Designing a minibinder for a bacterial LysR family regulator

How does a small protein grip a surface that mixes oily side chains, charged arginines and exposed backbone? Hydrophobic groups favor burial, while polar groups need partners to replace the water they give up. That is the problem posed by this site on a bacterial LysR family transcriptional regulator. All structures and binding changes here are computed, and none has been checked by experiment.

The target sequence is: MPVNFDLTELYAFRALREYGNFRLAAESICLSQSALSRRIEKLEAALGTKLFDRTTRRVTLTLYGQPFADR

The starting binder, 92 residues long, is: PSEELVEKLKEIIKENFGEEGLRAVRAIKVREGVYAVAFMSDKGNAYIVVYDEDKGSLLLVEKPKDEEELREMLDIIVELSEVLKEALEAQQ

A model of the two together, with the target as the first chain:
Amino acid sequence: MPVNFDLTELYAFRALREYGNFRLAAESICLSQSALSRRIEKLEAALGTKLFDRTTRRVTLTLYGQPFADR
Amino acid sequence: PSEELVEKLKEIIKENFGEEGLRAVRAIKVREGVYAVAFMSDKGNAYIVVYDEDKGSLLLVEKPKDEEELREMLDIIVELSEVLKEALEAQQ
């Protein structure tokens, strides 16, 4: 069954959240910056919302360790 | 997610993987109208589906290899829901 995104987009998202920088995140998962950007754009399109600030390579949506939901 | 949606998602898993005896074990509201639901079968197999009720579209269907991968995927989805909430608030 066709889907809009898969596990690779989720891992790209996590890498960008972890490193806060497109270049570092792309390097961490062995992608070019353009490939990482396309994966993030695919995820954003599927969800209908931008997830990251485009004005810089800096990602400013990080939260310091919010606990995950219980279960 | 509604009971009706959960039953629909079980049918999708049956069609994709042939698995029956599914119980929903975790539900995450990714954003308004979009839900991620994790299932376990009587045989111990795990599944995750992300569904957009507003568009009627299946966003993701995956079978984690084991419990560690299941938890990893769920953690990412929770973080995604948090980022989405912040992004939507920033646009308003």
């Amino acid at each position: 069954m066709p889907v809009n995104f898969d596990l690779t987009e989720l891992y790209a998202f996590r890498a960008l959240r972890e490193y806060g920088n497109f270049r570092l995140a792309a390097e961490s998962i062995c992608l070019s910056q353009s490939a990482l950007s396309r994966r993030i754009e695919k995820l954003e399109a599927a969800l209908g919302t931008k997830l990251f600030d485009r004005t810089t390579r800096r990602v400013t949506l990080t939260l310091y360790g919010q606990p995950f939901a219980d279960r | 997610p509604s009971e009706e949606l959960v039953e629909k998602l079980k049918e999708i898993i049956k069609e994709n993987f042939g698995e029956e005896g599914l119980r929903a074990v975790r539900a995450i509201k990714v954003r308004e109208g979009v839900y991620a639901v994790a299932f376990m079968s009587d045989k111990g197999n795990a599944y995750i589906v992300v569904y957009d009720e507003d568009k009627g579209s299946l966003l993701l269907v995956e079978k984690p290899k084991d419990e560690e991968e299941l938890r990893e995927m769920l953690d990412i989805i929770v973080e995604l829901s948090e980022v989405l909430k912040e992004a939507l608030e920033a646009q308003q």

The binder's fourth strand pairs with the backbone of target Asn4 and Phe5, while its second helix lies across target Leu10, Phe13, Leu47 and Leu51. Every mutation is made in the binder, and each variant is built on and compared with the incumbent, the best design so far.

What is the binding outcome of Gln91→Tyr? No meaningful shift is predicted. At the end of the second helix, glutamine only grazes target Thr49 and Lys50, and the aromatic ring finds no lasting partner. Binder Glu79 also loses touch with target Phe13, at no evident cost. The starting design remains the incumbent.

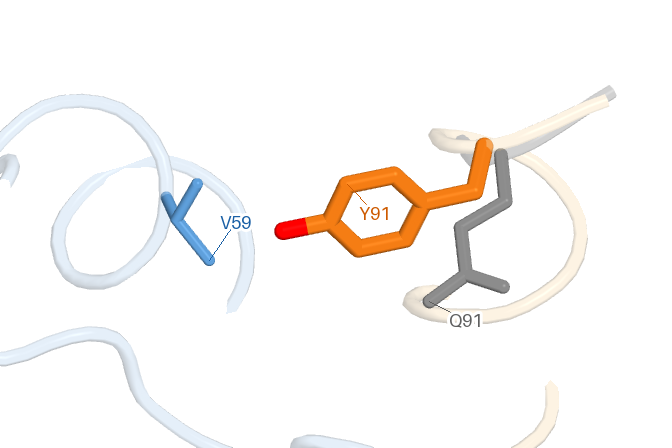
Gln91→Tyr near target Val59, with the old binder overlaid on the new pose, the old side chain gray, the new one orange and target residues blue. Here and below, any dashes link polar atoms that lie close in one sampled model; a bond that most other predictions lack is treated as absent in the text.

Is Arg31→Asp/Asp75→Arg a better binder, a worse one or an equivalent? A worse one, by prediction, so both mutations are dropped. Arg31, on the first strand, donates a hydrogen bond to the backbone of target Leu47, which aspartate cannot do. Position 75, on the second helix, engages the target in neither form. Elsewhere, binder Glu69 gains a hydrogen bond to target Tyr11, and Glu79 leaves target Phe13. The lost backbone bond is a plausible cause, though the pairing prevents firm blame.

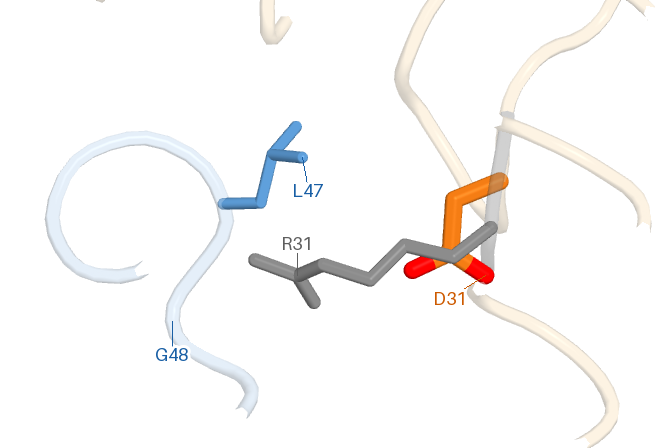
Arg31→Asp beside target Leu47 and Gly48.

Does Asp75→Trp leave the target more firmly bound? No, just as firmly in the model. Even this large ring makes no stable contact from position 75, so it probably buries little. Binder Glu72 and Glu79 lose their packing against target Arg14 and Phe13, respectively, and the incumbent stays.

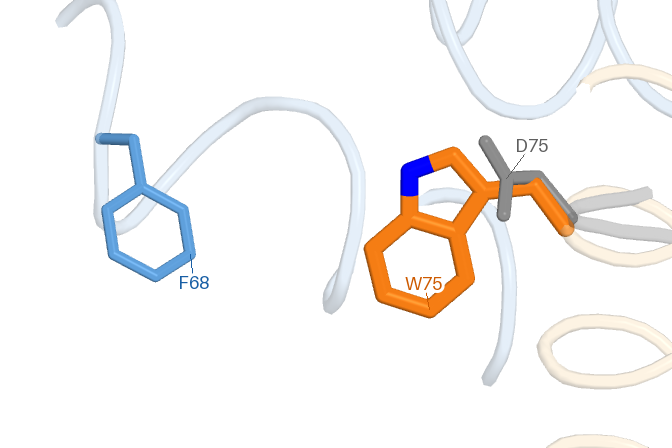
Asp75→Trp near target Phe68.

Would the Arg26→Thr variant outcompete the incumbent? Plausibly not; they are predicted to be evenly matched. This first-strand arginine brushes target Asp70, and the short, neutral threonine makes no lasting contact. Opposite charges that scarcely meet seem to be worth little.

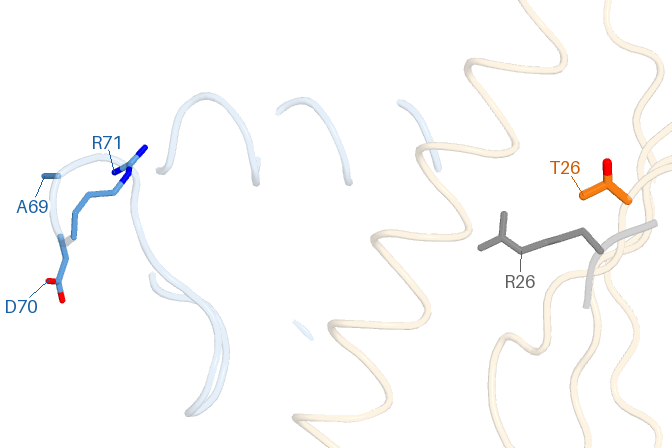
Arg26→Thr near target Ala69, Asp70 and Arg71.

What does Val83→Met do to binding? The computed change is negligible. On the second helix, valine rests against target Phe13, Arg17 and Leu51, and the longer methionine keeps these while reaching target Leu61. Meanwhile, binder Glu72 loses its packing and salt bridge with target Arg14. The extra reach brings no net gain, so valine stays.

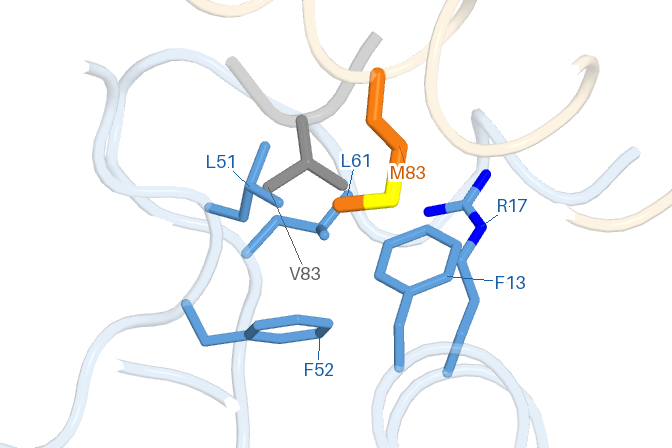
Val83→Met among target Phe13, Arg17, Leu51, Phe52 and Leu61.

How does Arg26→Gln rate: better, worse or equivalent? Equivalent, the prediction says. Glutamine is longer than threonine and also polar, yet it too gives up the faint contact with target Asp70. Together these variants suggest that the first strand needs no positive charge here.

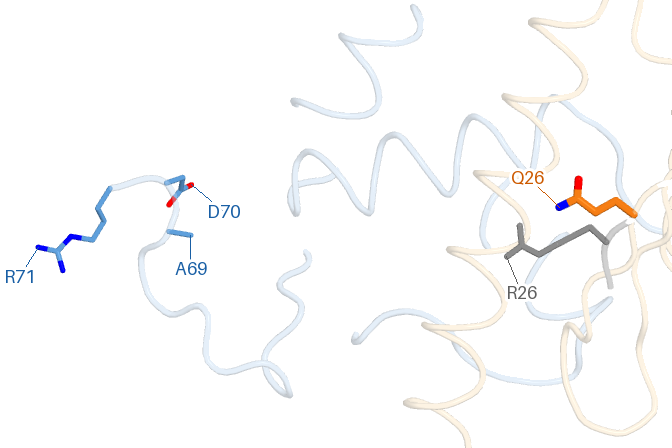
Arg26→Gln near target Ala69, Asp70 and Arg71.

Is the target held more tightly after Leu80→Ile? No, the modelled grip is about the same. From the middle of the second helix, leucine meets target Phe13, Leu43, Leu47 and Leu51. Isoleucine, equally oily but branched nearer the backbone, retains only Phe13. The contacts do not explain why this costs so little, and leucine is kept.

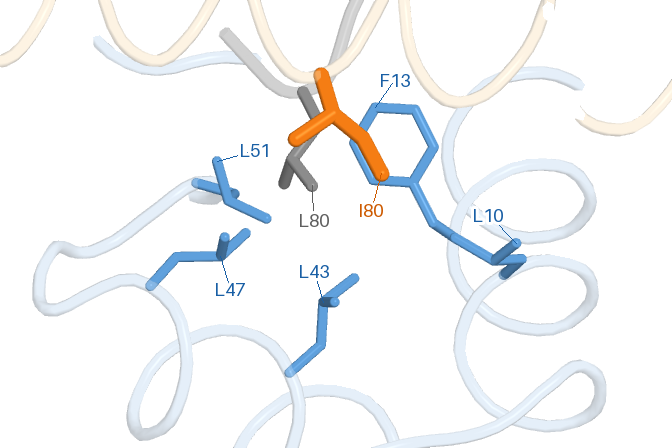
Leu80→Ile facing target Leu10, Phe13, Leu43, Leu47 and Leu51.

Could Glu72→Ala beat the incumbent for the target? Probably not, as the prediction is a tie. Early in the second helix, glutamate lies along target Arg14 and forms a salt bridge with it, whereas alanine hardly reaches it. Binder Glu69 gains a hydrogen bond to target Tyr11, which might compensate, or the bridge may simply add little.

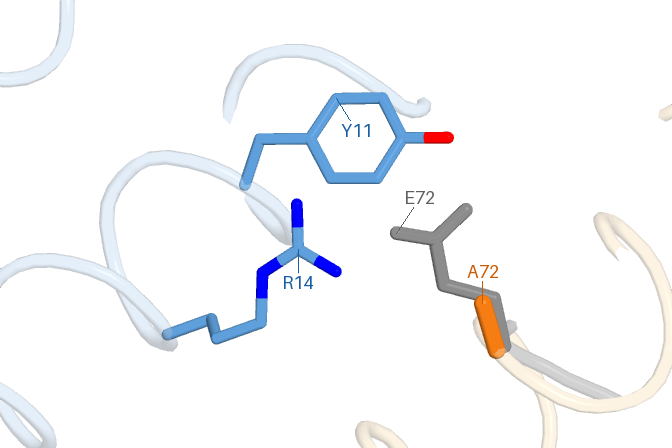
Glu72→Ala beside target Tyr11 and Arg14.

What follows for binding from Gln91→Ser? No meaningful shift is expected. The small serine loses glutamine's light touch on target Thr49 and Lys50, and binder Glu79 slips off target Phe13. With large and small replacements faring alike, this helix tip appears to contribute little.

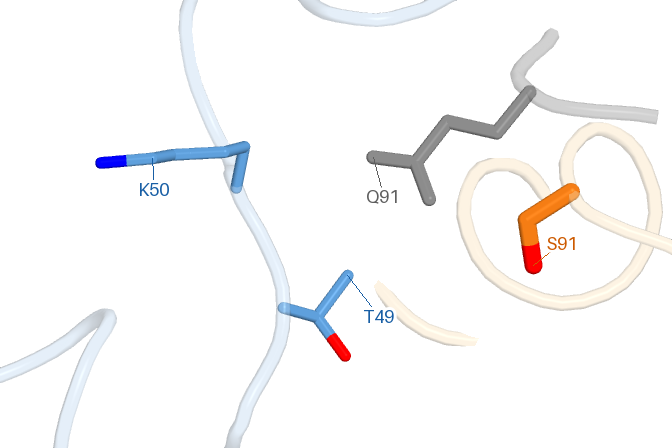
Gln91→Ser near target Thr49 and Lys50.

Is Leu84→Ser/Leu88→Phe better, worse or equivalent? Equivalent in the calculation. Late in the second helix, Leu84 nestles against target Leu47, Thr49 and Leu51, while polar serine only skims the last two. At position 88, leucine's contact with target Thr49 fades to a graze with phenylalanine. This end of the helix seems forgiving, although the mutations could mask each other, and neither is kept.

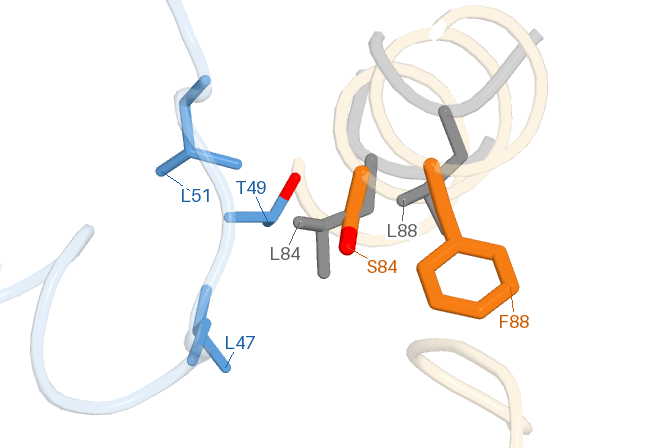
Leu84→Ser/Leu88→Phe beside target Leu47, Thr49 and Leu51.

Does Glu72→Lys give a firmer hold on the target? No, the predicted hold is just as firm. Reversing the charge removes the salt bridge and leaves only a marginal contact with target Arg14. Since alanine is tolerated too, the bridge looks dispensable, perhaps because water competes well for both charges.

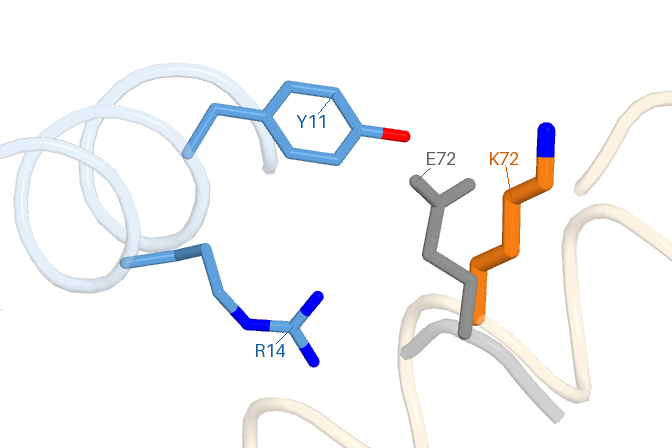
Glu72→Lys beside target Tyr11 and Arg14.

Would Asp42→Glu win a contest with the incumbent? Plausibly not; the two come out level in the model. The mutation lengthens an acidic side chain in a binder loop, and neither version engages the target. The starting design still stands.

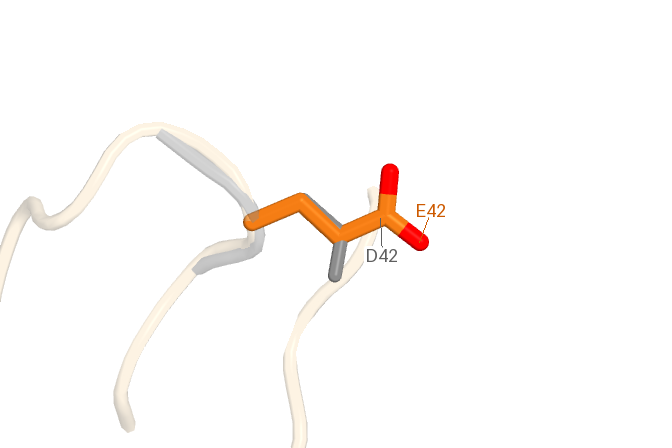
Asp42→Glu, with the old binder overlaid on the new pose and no target residue close enough to draw.

What is the binding outcome of Leu60→Phe? A predicted improvement. On the fourth strand, leucine sits against target Phe5, Asp6 and Leu10. Phenylalanine keeps these and adds target Leu7, although binder Val61 loses contact with target Val3. The broader ring probably fills this hydrophobic patch more completely. This variant becomes the incumbent.

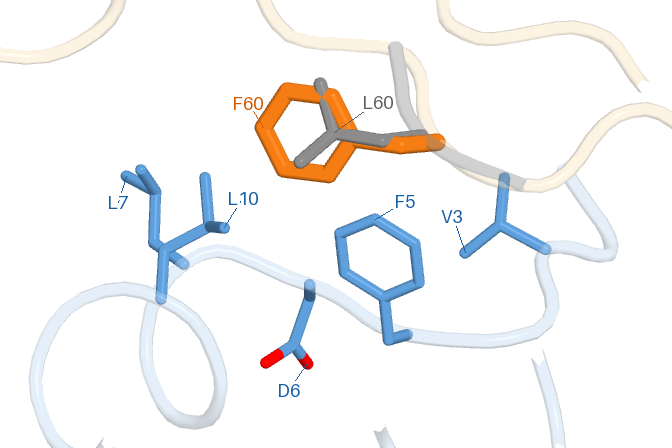
Leu60→Phe among target Val3, Phe5, Asp6, Leu7 and Leu10.

How should we judge Glu79→Asp: better, worse or equivalent? Better, according to the prediction. In the incumbent, this second-helix glutamate lies against target Phe13 and Arg17 and forms a salt bridge with the arginine. Aspartate does the same, so the contacts alone do not explain the gain. A shorter acid may sacrifice less flexibility to make the same bridge. Asp79 is carried forward with Phe60.

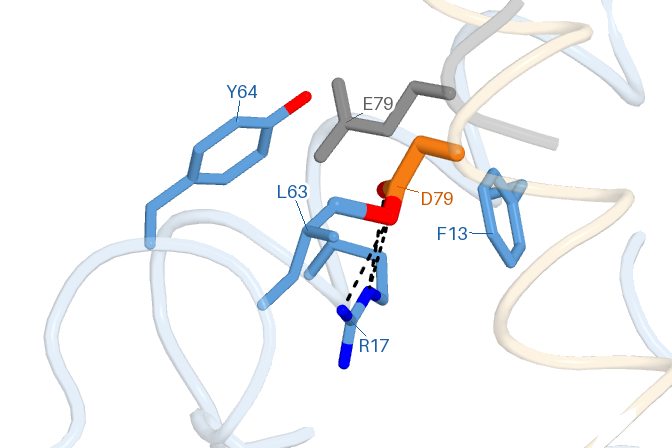
Glu79→Asp near target Phe13, Arg17, Leu63 and Tyr64.

Is the target bound more firmly with Ala87→Gly? No, less firmly, by computation. Alanine, late in the second helix, lightly touches target Lys50 and Leu51, and glycine loses that touch. Other contacts go too: binder Leu80 with target Leu43, binder Val83 with target Leu51, and binder Leu84 with target Thr49. Glycine is a poor helix former, so it may loosen this whole stretch. Alanine stays.

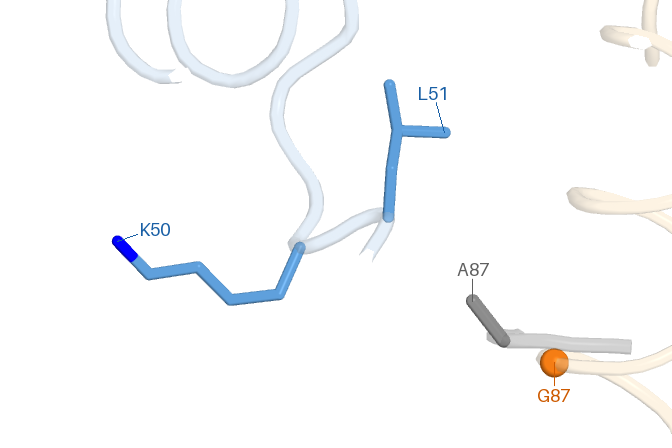
Ala87→Gly beside target Lys50 and Leu51.

Would the Met73→Ile/Leu84→Val variant outcompete the incumbent? Yes, it is predicted to. Near the start of the second helix, isoleucine preserves methionine's contact with target Leu7. Farther along, valine keeps target Thr49 but gives up leucine's contacts with target Leu47 and Leu51. Less flexible side chains might help, but the contacts offer no clear explanation, and neither mutation can be credited alone. Both enter the new incumbent.

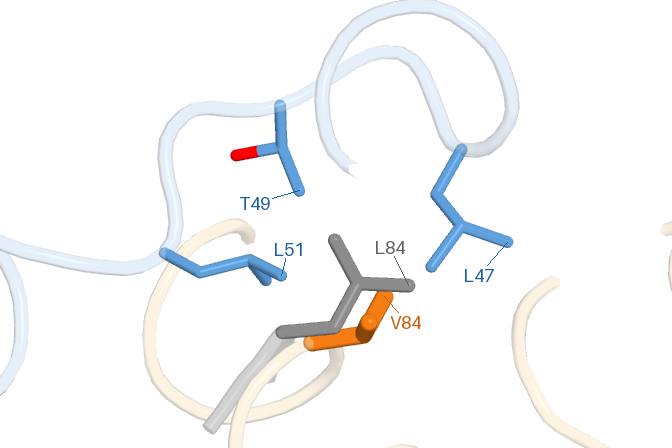
Leu84→Val beside target Leu47, Thr49 and Leu51.

What does Val30→Ile/Glu72→Asp do to binding? Nothing meaningful is predicted. On the first strand, valine and the slightly larger isoleucine both just brush target Leu47. At position 72, the shorter acid loses the packing and salt bridge with target Arg14, consistent with the earlier tolerance there. Neither mutation is retained.

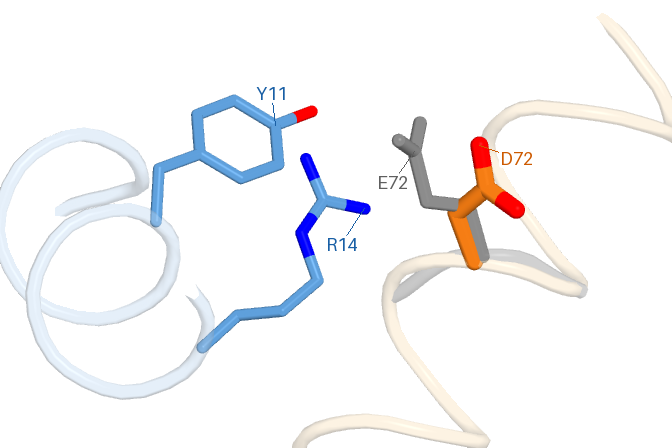
Glu72→Asp beside target Tyr11 and Arg14.

Is Phe60→Gln better, worse or equivalent? Far worse in the prediction. Glutamine still meets target Phe5 and Asp6 but loses target Leu7 and Leu10. Binder Leu58 also leaves target Val3, while binder Val50 gains contact with target Phe5. A polar amide is probably a poor substitute for a ring among these leucines, which fits the computed order of phenylalanine, then leucine, then glutamine. Phe60 stays.

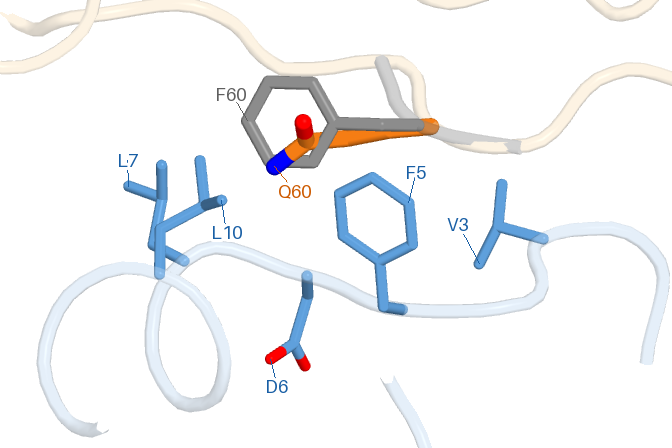
Phe60→Gln among target Val3, Phe5, Asp6, Leu7 and Leu10.

Does Asn16→Trp leave the target held more tightly? No, about as tightly, by the model's estimate. On the first helix, both asparagine and tryptophan lean against target Met1, while binder Leu58 loses its own contact with that methionine. The large ring may merely trade one contact for another, and the incumbent is unchanged.

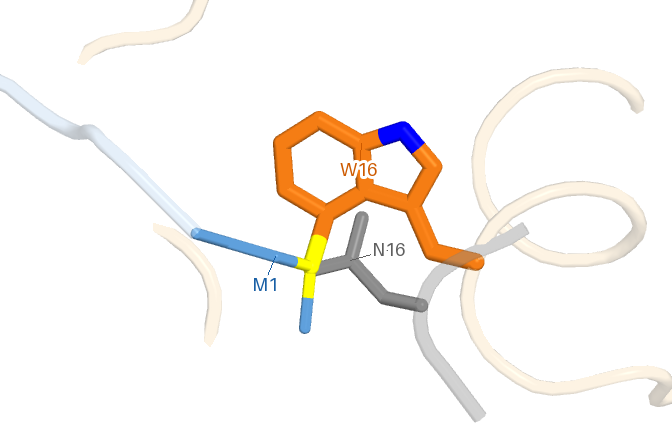
Asn16→Trp beside target Met1.

The best design overall carries Leu60→Phe/Met73→Ile/Glu79→Asp/Leu84→Val. It is predicted to bind far better than the starting design, with a confidently modelled interface.

Its sequence is: PSEELVEKLKEIIKENFGEEGLRAVRAIKVREGVYAVAFMSDKGNAYIVVYDEDKGSLLFVEKPKDEEELREILDIIVDLSEVVKEALEAQQ

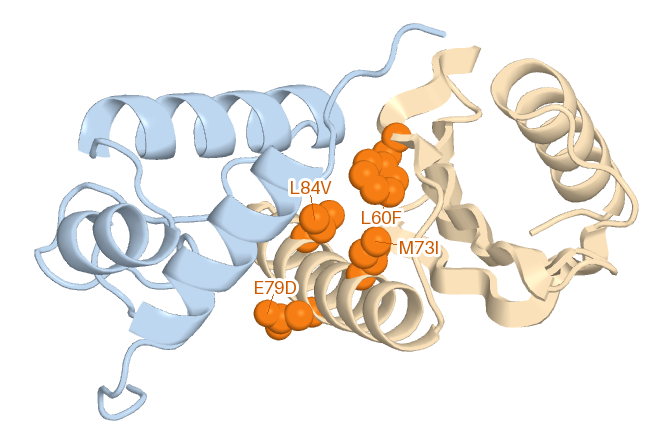
The final complex, with the target pale blue, the binder pale orange and side chains that differ from the start shown as orange spheres.

What, then, does this target want? The predictions favor a binder strand that pairs with the backbone of target Asn4 and Phe5 through binder Leu59, with a large hydrophobic ring at position 60 covering target Phe5, Leu7 and Leu10. They also favor an oily helix face: binder Ile73, Ile76, Ile77, Leu80 and Val83 together span target Leu7, Leu10, Phe13, Leu47 and Leu51, though positions 76 and 77 go unvaried. Ile73 and Val84 are favored as a pair.

Among polar groups, the predictions prefer a short acid at binder position 79, facing target Arg17, and tentatively support keeping binder Arg31 to bond with the backbone of target Leu47. The salt bridge from binder position 72 appears optional, and added bulk at positions 16, 75, 83 and 91 brings no computed benefit. What they disfavor is glycine in the helix at position 87, the paired charge reversals at 31 and 75 and, most strongly, a polar side chain such as glutamine at position 60.